The binder covers a patch of its target made up of a proline-rich stretch near the N-terminus, neighbouring loops and the alanine-rich face of a helix. Much of this surface consists of compact nonpolar side chains, with acidic residues among them. The target is a helix-turn-helix transcriptional regulator from Nocardia, and the sequence used here may be a single domain of it.

Target sequence: MVDATPTPPPDAPPLTTSEIAQRYGRALNTVQKHWVTHQDWPAPVGKRGRWKVYDAAAVDAVVRALFVPEASEPTGNPDELLTRAEVAAYRGIAESTLRSYITRGQFIEPDDTTGGVDRWRRSTLDAHPPTRRRRATRADR

Starting design, a 65-residue minibinder: NNNDYMRRLTVKIRRLKGGRLLVRVFDPHGRELSAVEMRERAARIYVRALREQGYNVTIVELPPQ

Predicted structure:
């Protein structure tokens, strides 16, 4: 569970995608296809054998911001407006996955479109939870 | 006040081509702990995450490459 995982220090050993998947309780395929392909994903810092390795603290920051909401985020404000990227992070899914849902008409309408930027209230997101859980890694549901 | 010397970090940021930044993190002794290319948004997230961990982060912006 990402929300229970401590943020690694900046000098922590770098991680492979397999180690990232294990650390955040996600399938390796999810990391390889949806996380590392994101435009904001950090560049590799080297290789261990043939495997690219990534800075652990940089990965944690990106994962928490983009793929899982900050753990137990105490912002608490139900009227806070979230952009598409923030919504994806809040729901623990890739922004590209969310964009696909929006394109297919399978996501909540924005609460605000000022300046051509779609935003959703956190309270709106909480009132319309996903019909399927975004994390299939727990032992059961 | 230097009561938290070991939690001090210097983050040197250099703008690269293509909207990316080179983000280098140093300890108080000048040892490089990390060097990562990332977009500006990811860098902001990273610096904020370091500060939320309790690090005293000083940012140094370098001239573009």

All structures and binding effects described here are predicted by computation rather than measured in a laboratory.

In the starting model, binder residues L9, L33, L50 and Y55 gather around the target's P10. On the binder's third strand, S34 hydrogen-bonds to target D55, and V36 rests against target P42 and D55. The binder's second helix places I45 against target A65, Y46 against target A57 and A61, and Q53 against target T7. Every replacement is made in the binder, and each variant is compared with the working design, the best one so far.

N1H is predicted to impair binding. The original asparagine begins the chain and has no stable contact with the target, and with histidine there the binder cannot be placed reliably. The contacts do not explain the loss, and the starting sequence remains the working design.

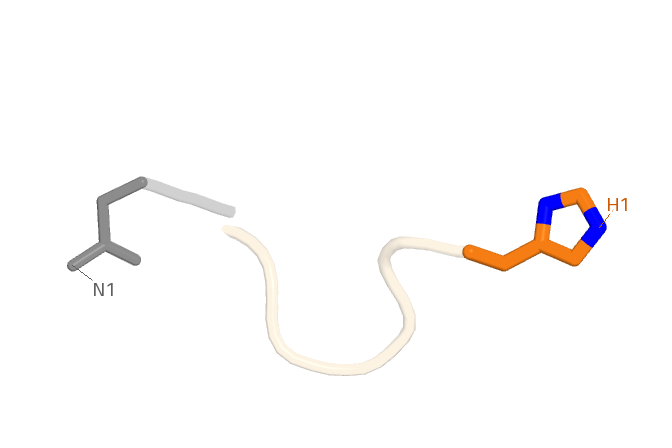
N1H is overlaid on the earlier pose, with the old side chain gray and the new one orange; target residues, blue in these close-ups, are too distant to appear here. Only one of the repeated predictions is pictured each time, with dashes for its possible hydrogen bonds; the description keeps to bonds found in a majority of the models.

With Y46K, predicted affinity decreases. The tyrosine on the second helix lies against target A57 and A61, whose methyl groups suit a broad aromatic ring. Lysine offers a flexible chain with a charged tip, probably a poorer cover for that surface, although the variant's pose is too uncertain to show it. Y46 is kept.

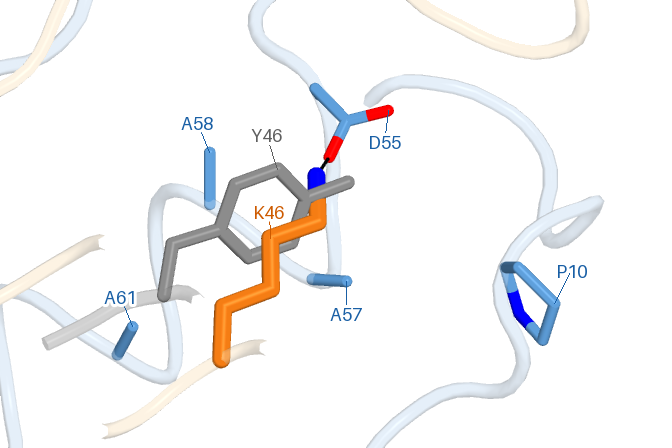
Y46K is shown with target P10, D55, A57, A58 and A61.

E37D comes out behind in the prediction and is dropped. The glutamate, on the third strand, has no persistent target contact in the starting design, and the variant has no dependable pose. Aspartate keeps the charge but is shorter and generally less suited to strands, so the cost may lie in the binder's own structure.

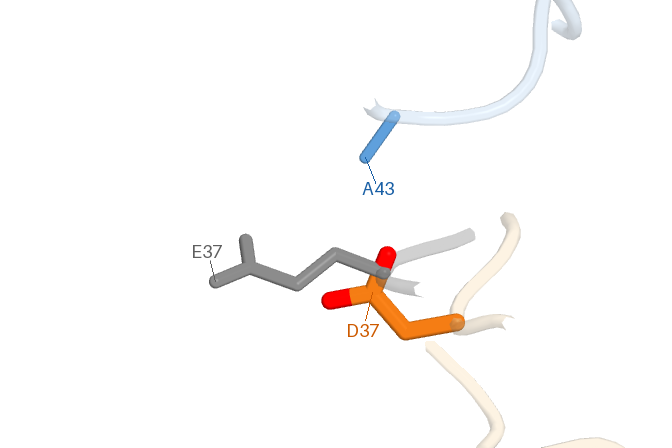
E37D is shown beside target A43.

The same replacement on the second helix, E52D, is predicted to impair binding. Binder E52 does not consistently touch the target, and the variant's placement is uncertain, so no particular lost contact accounts for this. One possibility is that aspartate supports a helix less well. The glutamate stays.

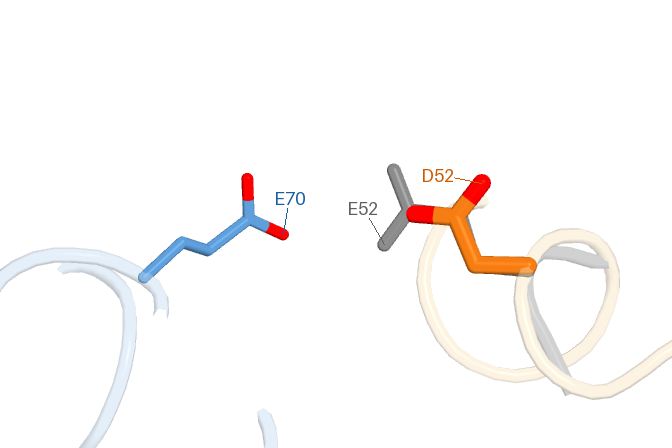
E52D is overlaid on the earlier pose, near target E70.

Predicted affinity decreases for I45H. Isoleucine gives the second helix a nonpolar contact with target A65, whereas the histidine variant has no well-defined position on the target. A flat, more polar ring plausibly fits this alanine surface less well than a branched hydrocarbon, and I45 is retained.

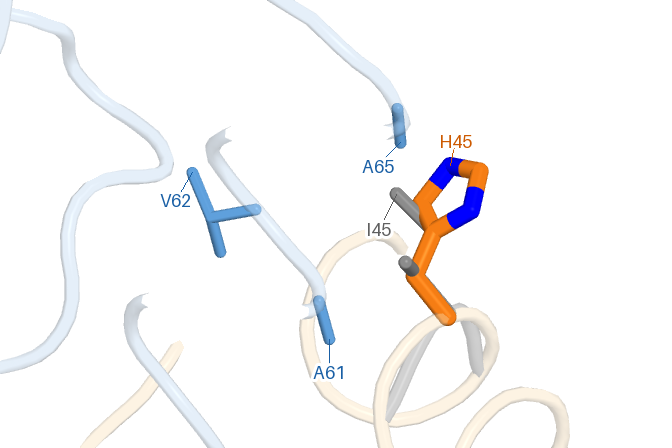
I45H is overlaid on the earlier pose, with target A61, V62 and A65.

R31K comes out behind in the prediction and is set aside. The replacement preserves a positive charge in a binder loop, at a position with no regular target contact. The resulting complex cannot be modelled with confidence, and the contacts offer no reason why.

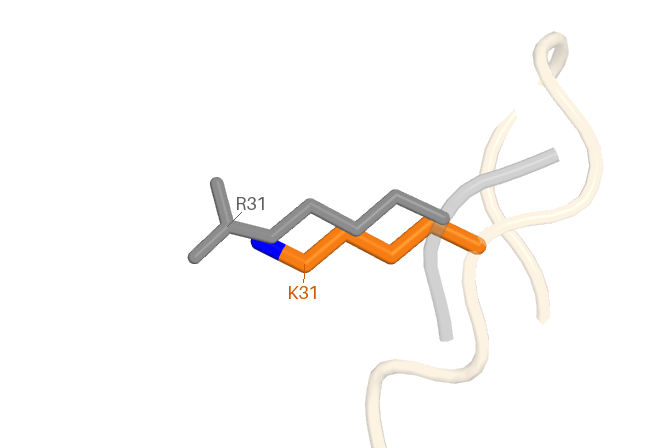
R31K is shown with no target residue near enough to draw.

Y46F is predicted to impair binding, so tyrosine stays. Phenylalanine retains the ring that meets target A57 and A61 and lacks only the hydroxyl, yet the binder's placement becomes unreliable. This suggests that aromatic character alone is insufficient here, although no hydrogen bond to the target is identified that would explain the hydroxyl's value.

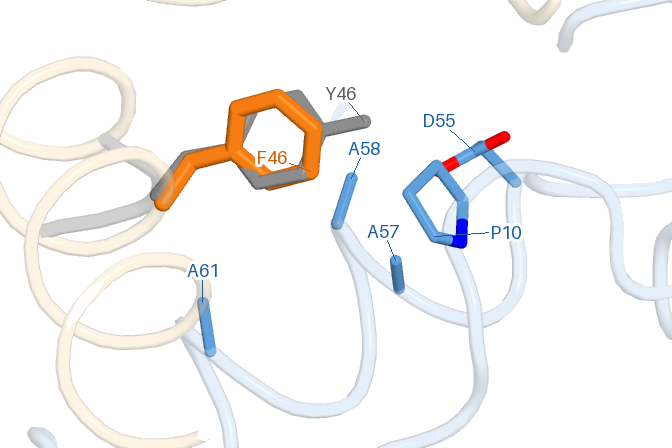
Y46F is shown among target P10, D55, A57, A58 and A61.

With Q53K, predicted affinity decreases. Glutamine, toward the end of the second helix, rests against target T7, while the lysine variant yields no trustworthy pose. A neutral amide may sit more comfortably beside this threonine than a longer, charged side chain. The working design keeps Q53.

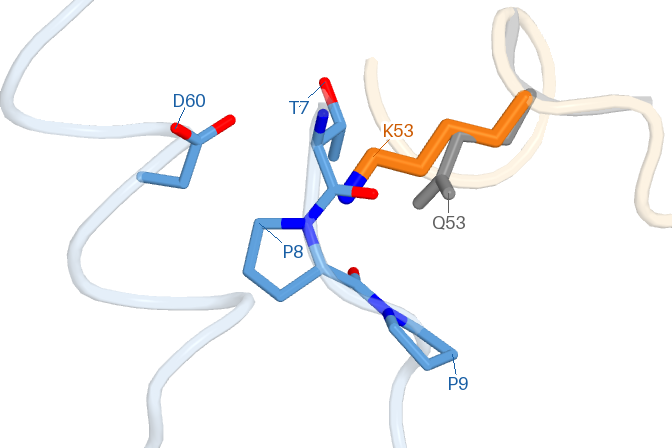
Q53K is overlaid on the earlier pose, with target T7, P8, P9 and D60.

Y46H comes out behind in the prediction. A smaller, more polar ring takes the place of the one covering target A57 and A61, and its own contacts cannot be assigned reliably. Since lysine, phenylalanine and histidine all fall short, the position seems to favor tyrosine's particular combination of ring, reach and hydroxyl. The starting sequence is still the working design.

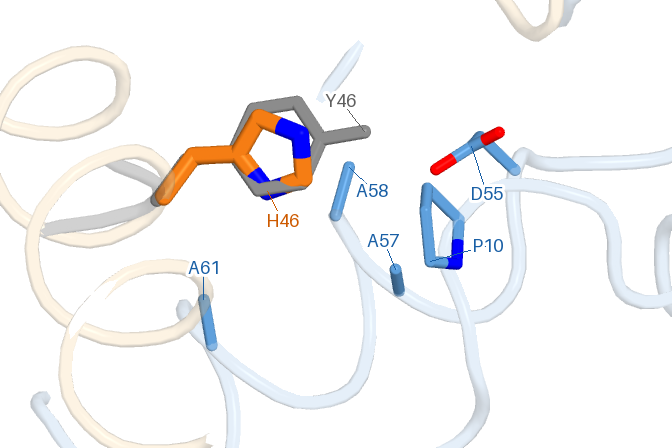
Y46H is overlaid on the earlier pose, with target P10, D55, A57, A58 and A61.

E61Y is predicted to improve binding greatly. Neither glutamate nor tyrosine holds a stable target contact from this position on the fourth strand, and the changes appear elsewhere. Binder M38 now meets target P42, binder R41 meets target D40, and binder I45 reaches target L66, while the hydrogen bond from binder S34 to target D55 is lost.

The effect therefore appears indirect. Tyrosine generally suits strands better than glutamate, and the replacement also removes a negative charge from a binder facing acidic residues. Either could help the binder settle against the target, but the contacts do not establish the cause. This variant becomes the working design.

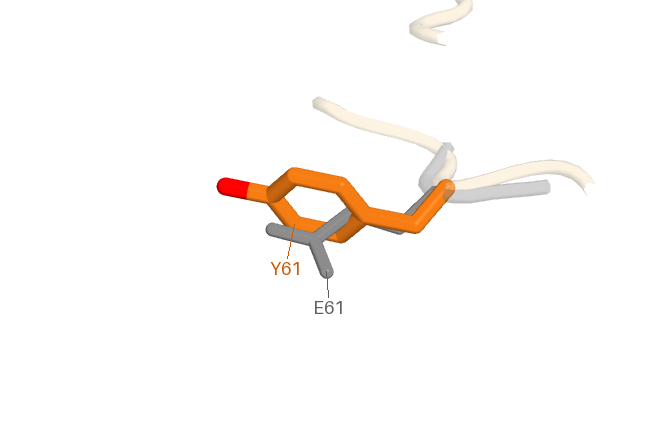
E61Y is shown with no target residue within drawing range.

With E37Q, predicted affinity increases. In the working design that carries Y61, binder E37 forms a backbone-to-backbone hydrogen bond with target A43, and glutamine preserves it. That bond needs no side-chain atoms, so it does not explain the gain. Glutamine keeps the length of glutamate but drops its charge, which may ease the approach to a site containing target D40 and D55. This reading is compatible with E37D, which kept the charge and shortened the side chain, though in the starting background. E37Q is carried forward alongside E61Y.

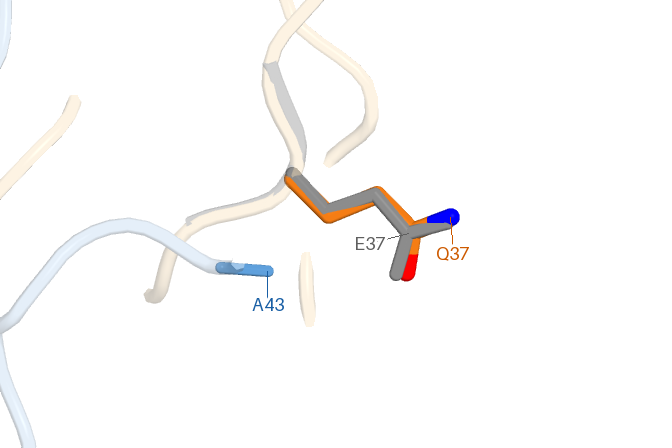
E37Q is shown beside target A43.

Y55I leaves predicted binding about the same. The binder's loop tyrosine lies against target P10, and isoleucine gives up that contact. Meanwhile binder V25 reaches target P10 and binder Y46 gains target A61, while binder M38 parts from target P42. These gains and losses may roughly cancel, with another nonpolar residue covering the proline. The working design keeps Y55.

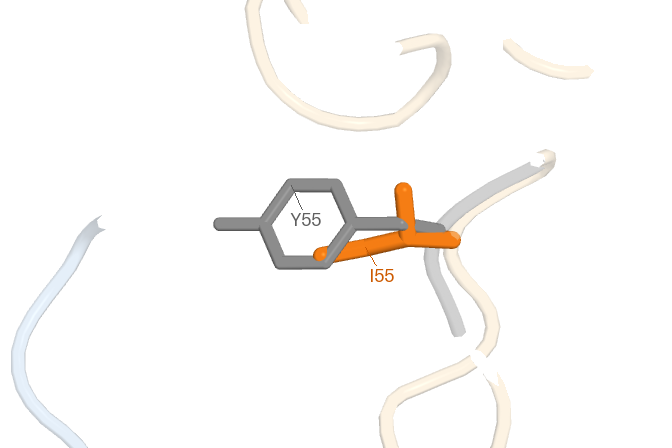
Y55I is shown with the old binder overlaid on the new pose and no target residue close enough to draw.

R39K comes out level in the prediction and is not adopted. Arginine, in the loop before the second helix, rests against target Q39, whereas lysine only grazes target Q39 and D40. Both are long and positively charged, and the closer fit of arginine appears to add little.

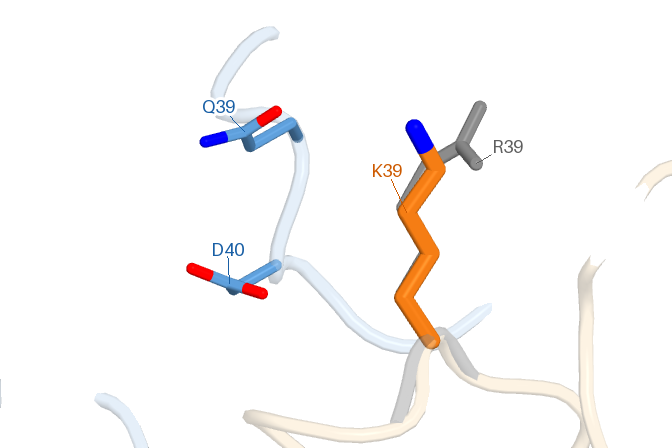
R39K is shown with target Q39 and D40.

A42H is predicted to impair binding severely. In the working design, this alanine on the second helix sits directly against target D40, and with histidine no reliable pose emerges. The likely problem is space: a ring in place of a methyl group could hold the helix away from the target loop. A42 is retained.

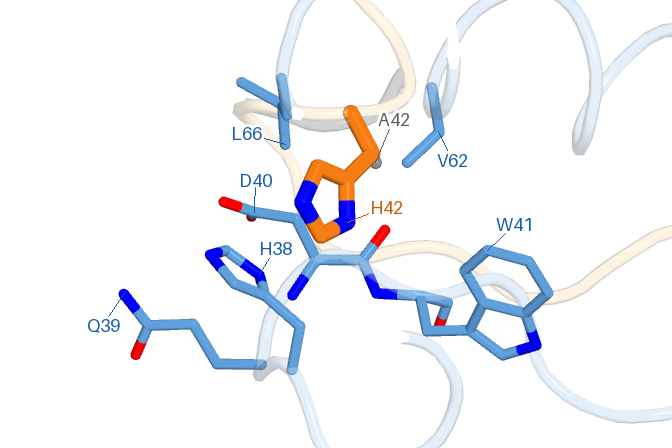
A42H is overlaid on the earlier pose, with target H38, Q39, D40, W41, V62 and L66.

Predicted affinity is essentially unchanged by L33I. From the third strand, both isomers contact target P10 and D11, so either branching pattern seems acceptable. The variant also restores the hydrogen bond from binder S34 to target D55 and brings binder L50 against target P10. Added contacts evidently need not raise predicted affinity, and L33 stays.

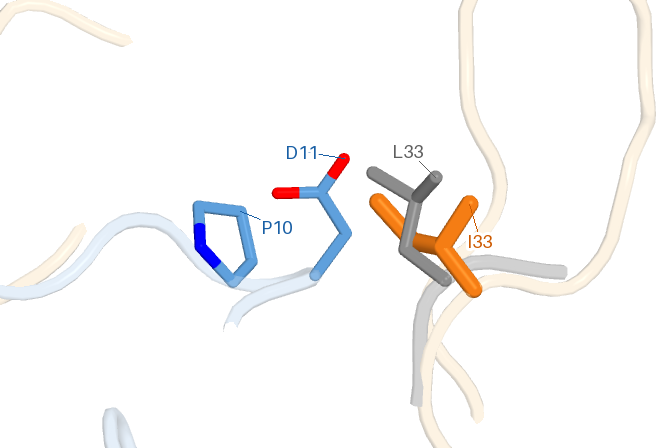
L33I is shown with target P10 and D11.

R48Q makes no clear difference to predicted binding. Arginine on the second helix only brushes target A65, and glutamine has no lasting contact there. Neither that light touch nor the positive charge seems important, and the working design is unchanged.

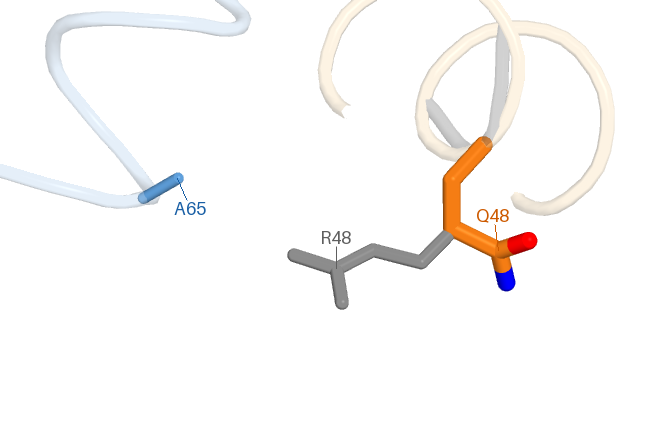
R48Q is shown near target A65.

R20N finishes about even with the working design in the prediction and is not carried forward. The arginine, on the second strand, skims target A43, and the shorter asparagine has no consistent contact. The position appears peripheral to the interface.

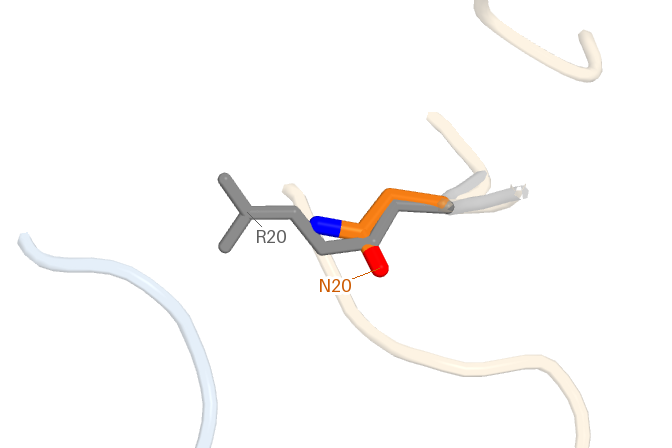
R20N is shown with the old binder overlaid on the new pose and no target residue in range.

With A49V, predicted affinity decreases sharply. Both alanine and valine contact target A61 from the second helix, and in the variant binder Y46 touches that residue too, so the contacts alone do not explain the loss. Valine is bulkier, branches close to the backbone and is less favorable in helices. It may strain the binder's helix or disturb its close fit against the target's. A49 is kept.

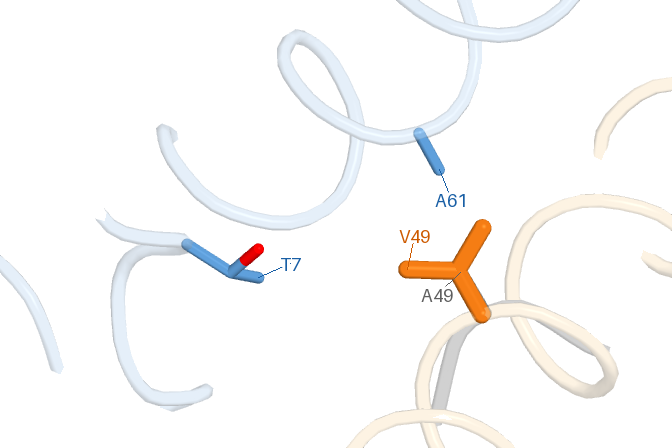
A49V is shown with target T7 and A61.

The best design overall is E37Q/E61Y. It comes out far ahead of the starting design in the prediction, and its interface is modelled with confidence.

Final sequence: NNNDYMRRLTVKIRRLKGGRLLVRVFDPHGRELSAVQMRERAARIYVRALREQGYNVTIVYLPPQ

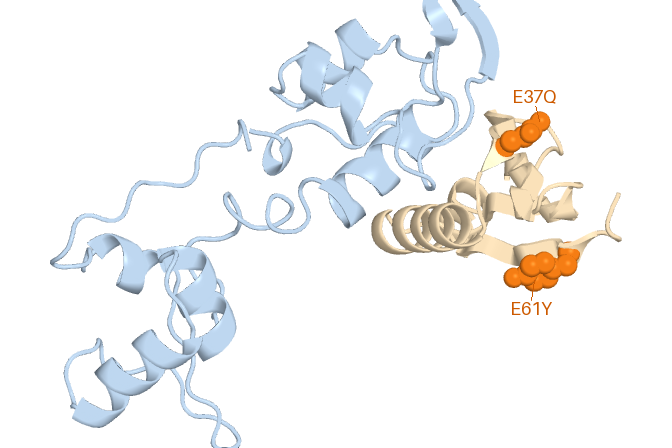
The final complex is shown with the target pale blue, the binder pale orange and the side chains introduced by E37Q/E61Y as orange spheres.

Against this target, the predictions favor a binder whose second helix lies close to the alanine-rich helix and the adjoining loop. That calls for small side chains at binder positions 42 and 49, facing target D40 and A61 respectively. Between them, the models favor a nonpolar I45 against target A61, A65 and L66, and a tyrosine at binder position 46 against target A57 and A58. A neutral Q53 on the binder is preferred to lysine beside target T7. Binder R41 forms a modelled salt bridge with target D40, though no variant tests its contribution.

The third strand supplies much of the remaining interface. Leucine or isoleucine serves at binder position 33 against target P10 and D11, and binder V36 and M38, both untested, cover target P42. Binder position 37 bonds to target A43 through its backbone and does best with the neutral glutamine. Away from the contact surface, tyrosine is strongly favored over glutamate at binder position 61, while positions 20, 39, 48 and 55 tolerate the replacements tried.

The predictions argue most strongly against added bulk at the binder's A42 and A49. They also disfavor histidine in place of I45, the tested substitutes for Y46, and aspartate at binder positions 37 and 52. Positions without direct contact cannot be assumed free to change either, since the binder's N1 and R31 are both preferred to their replacements.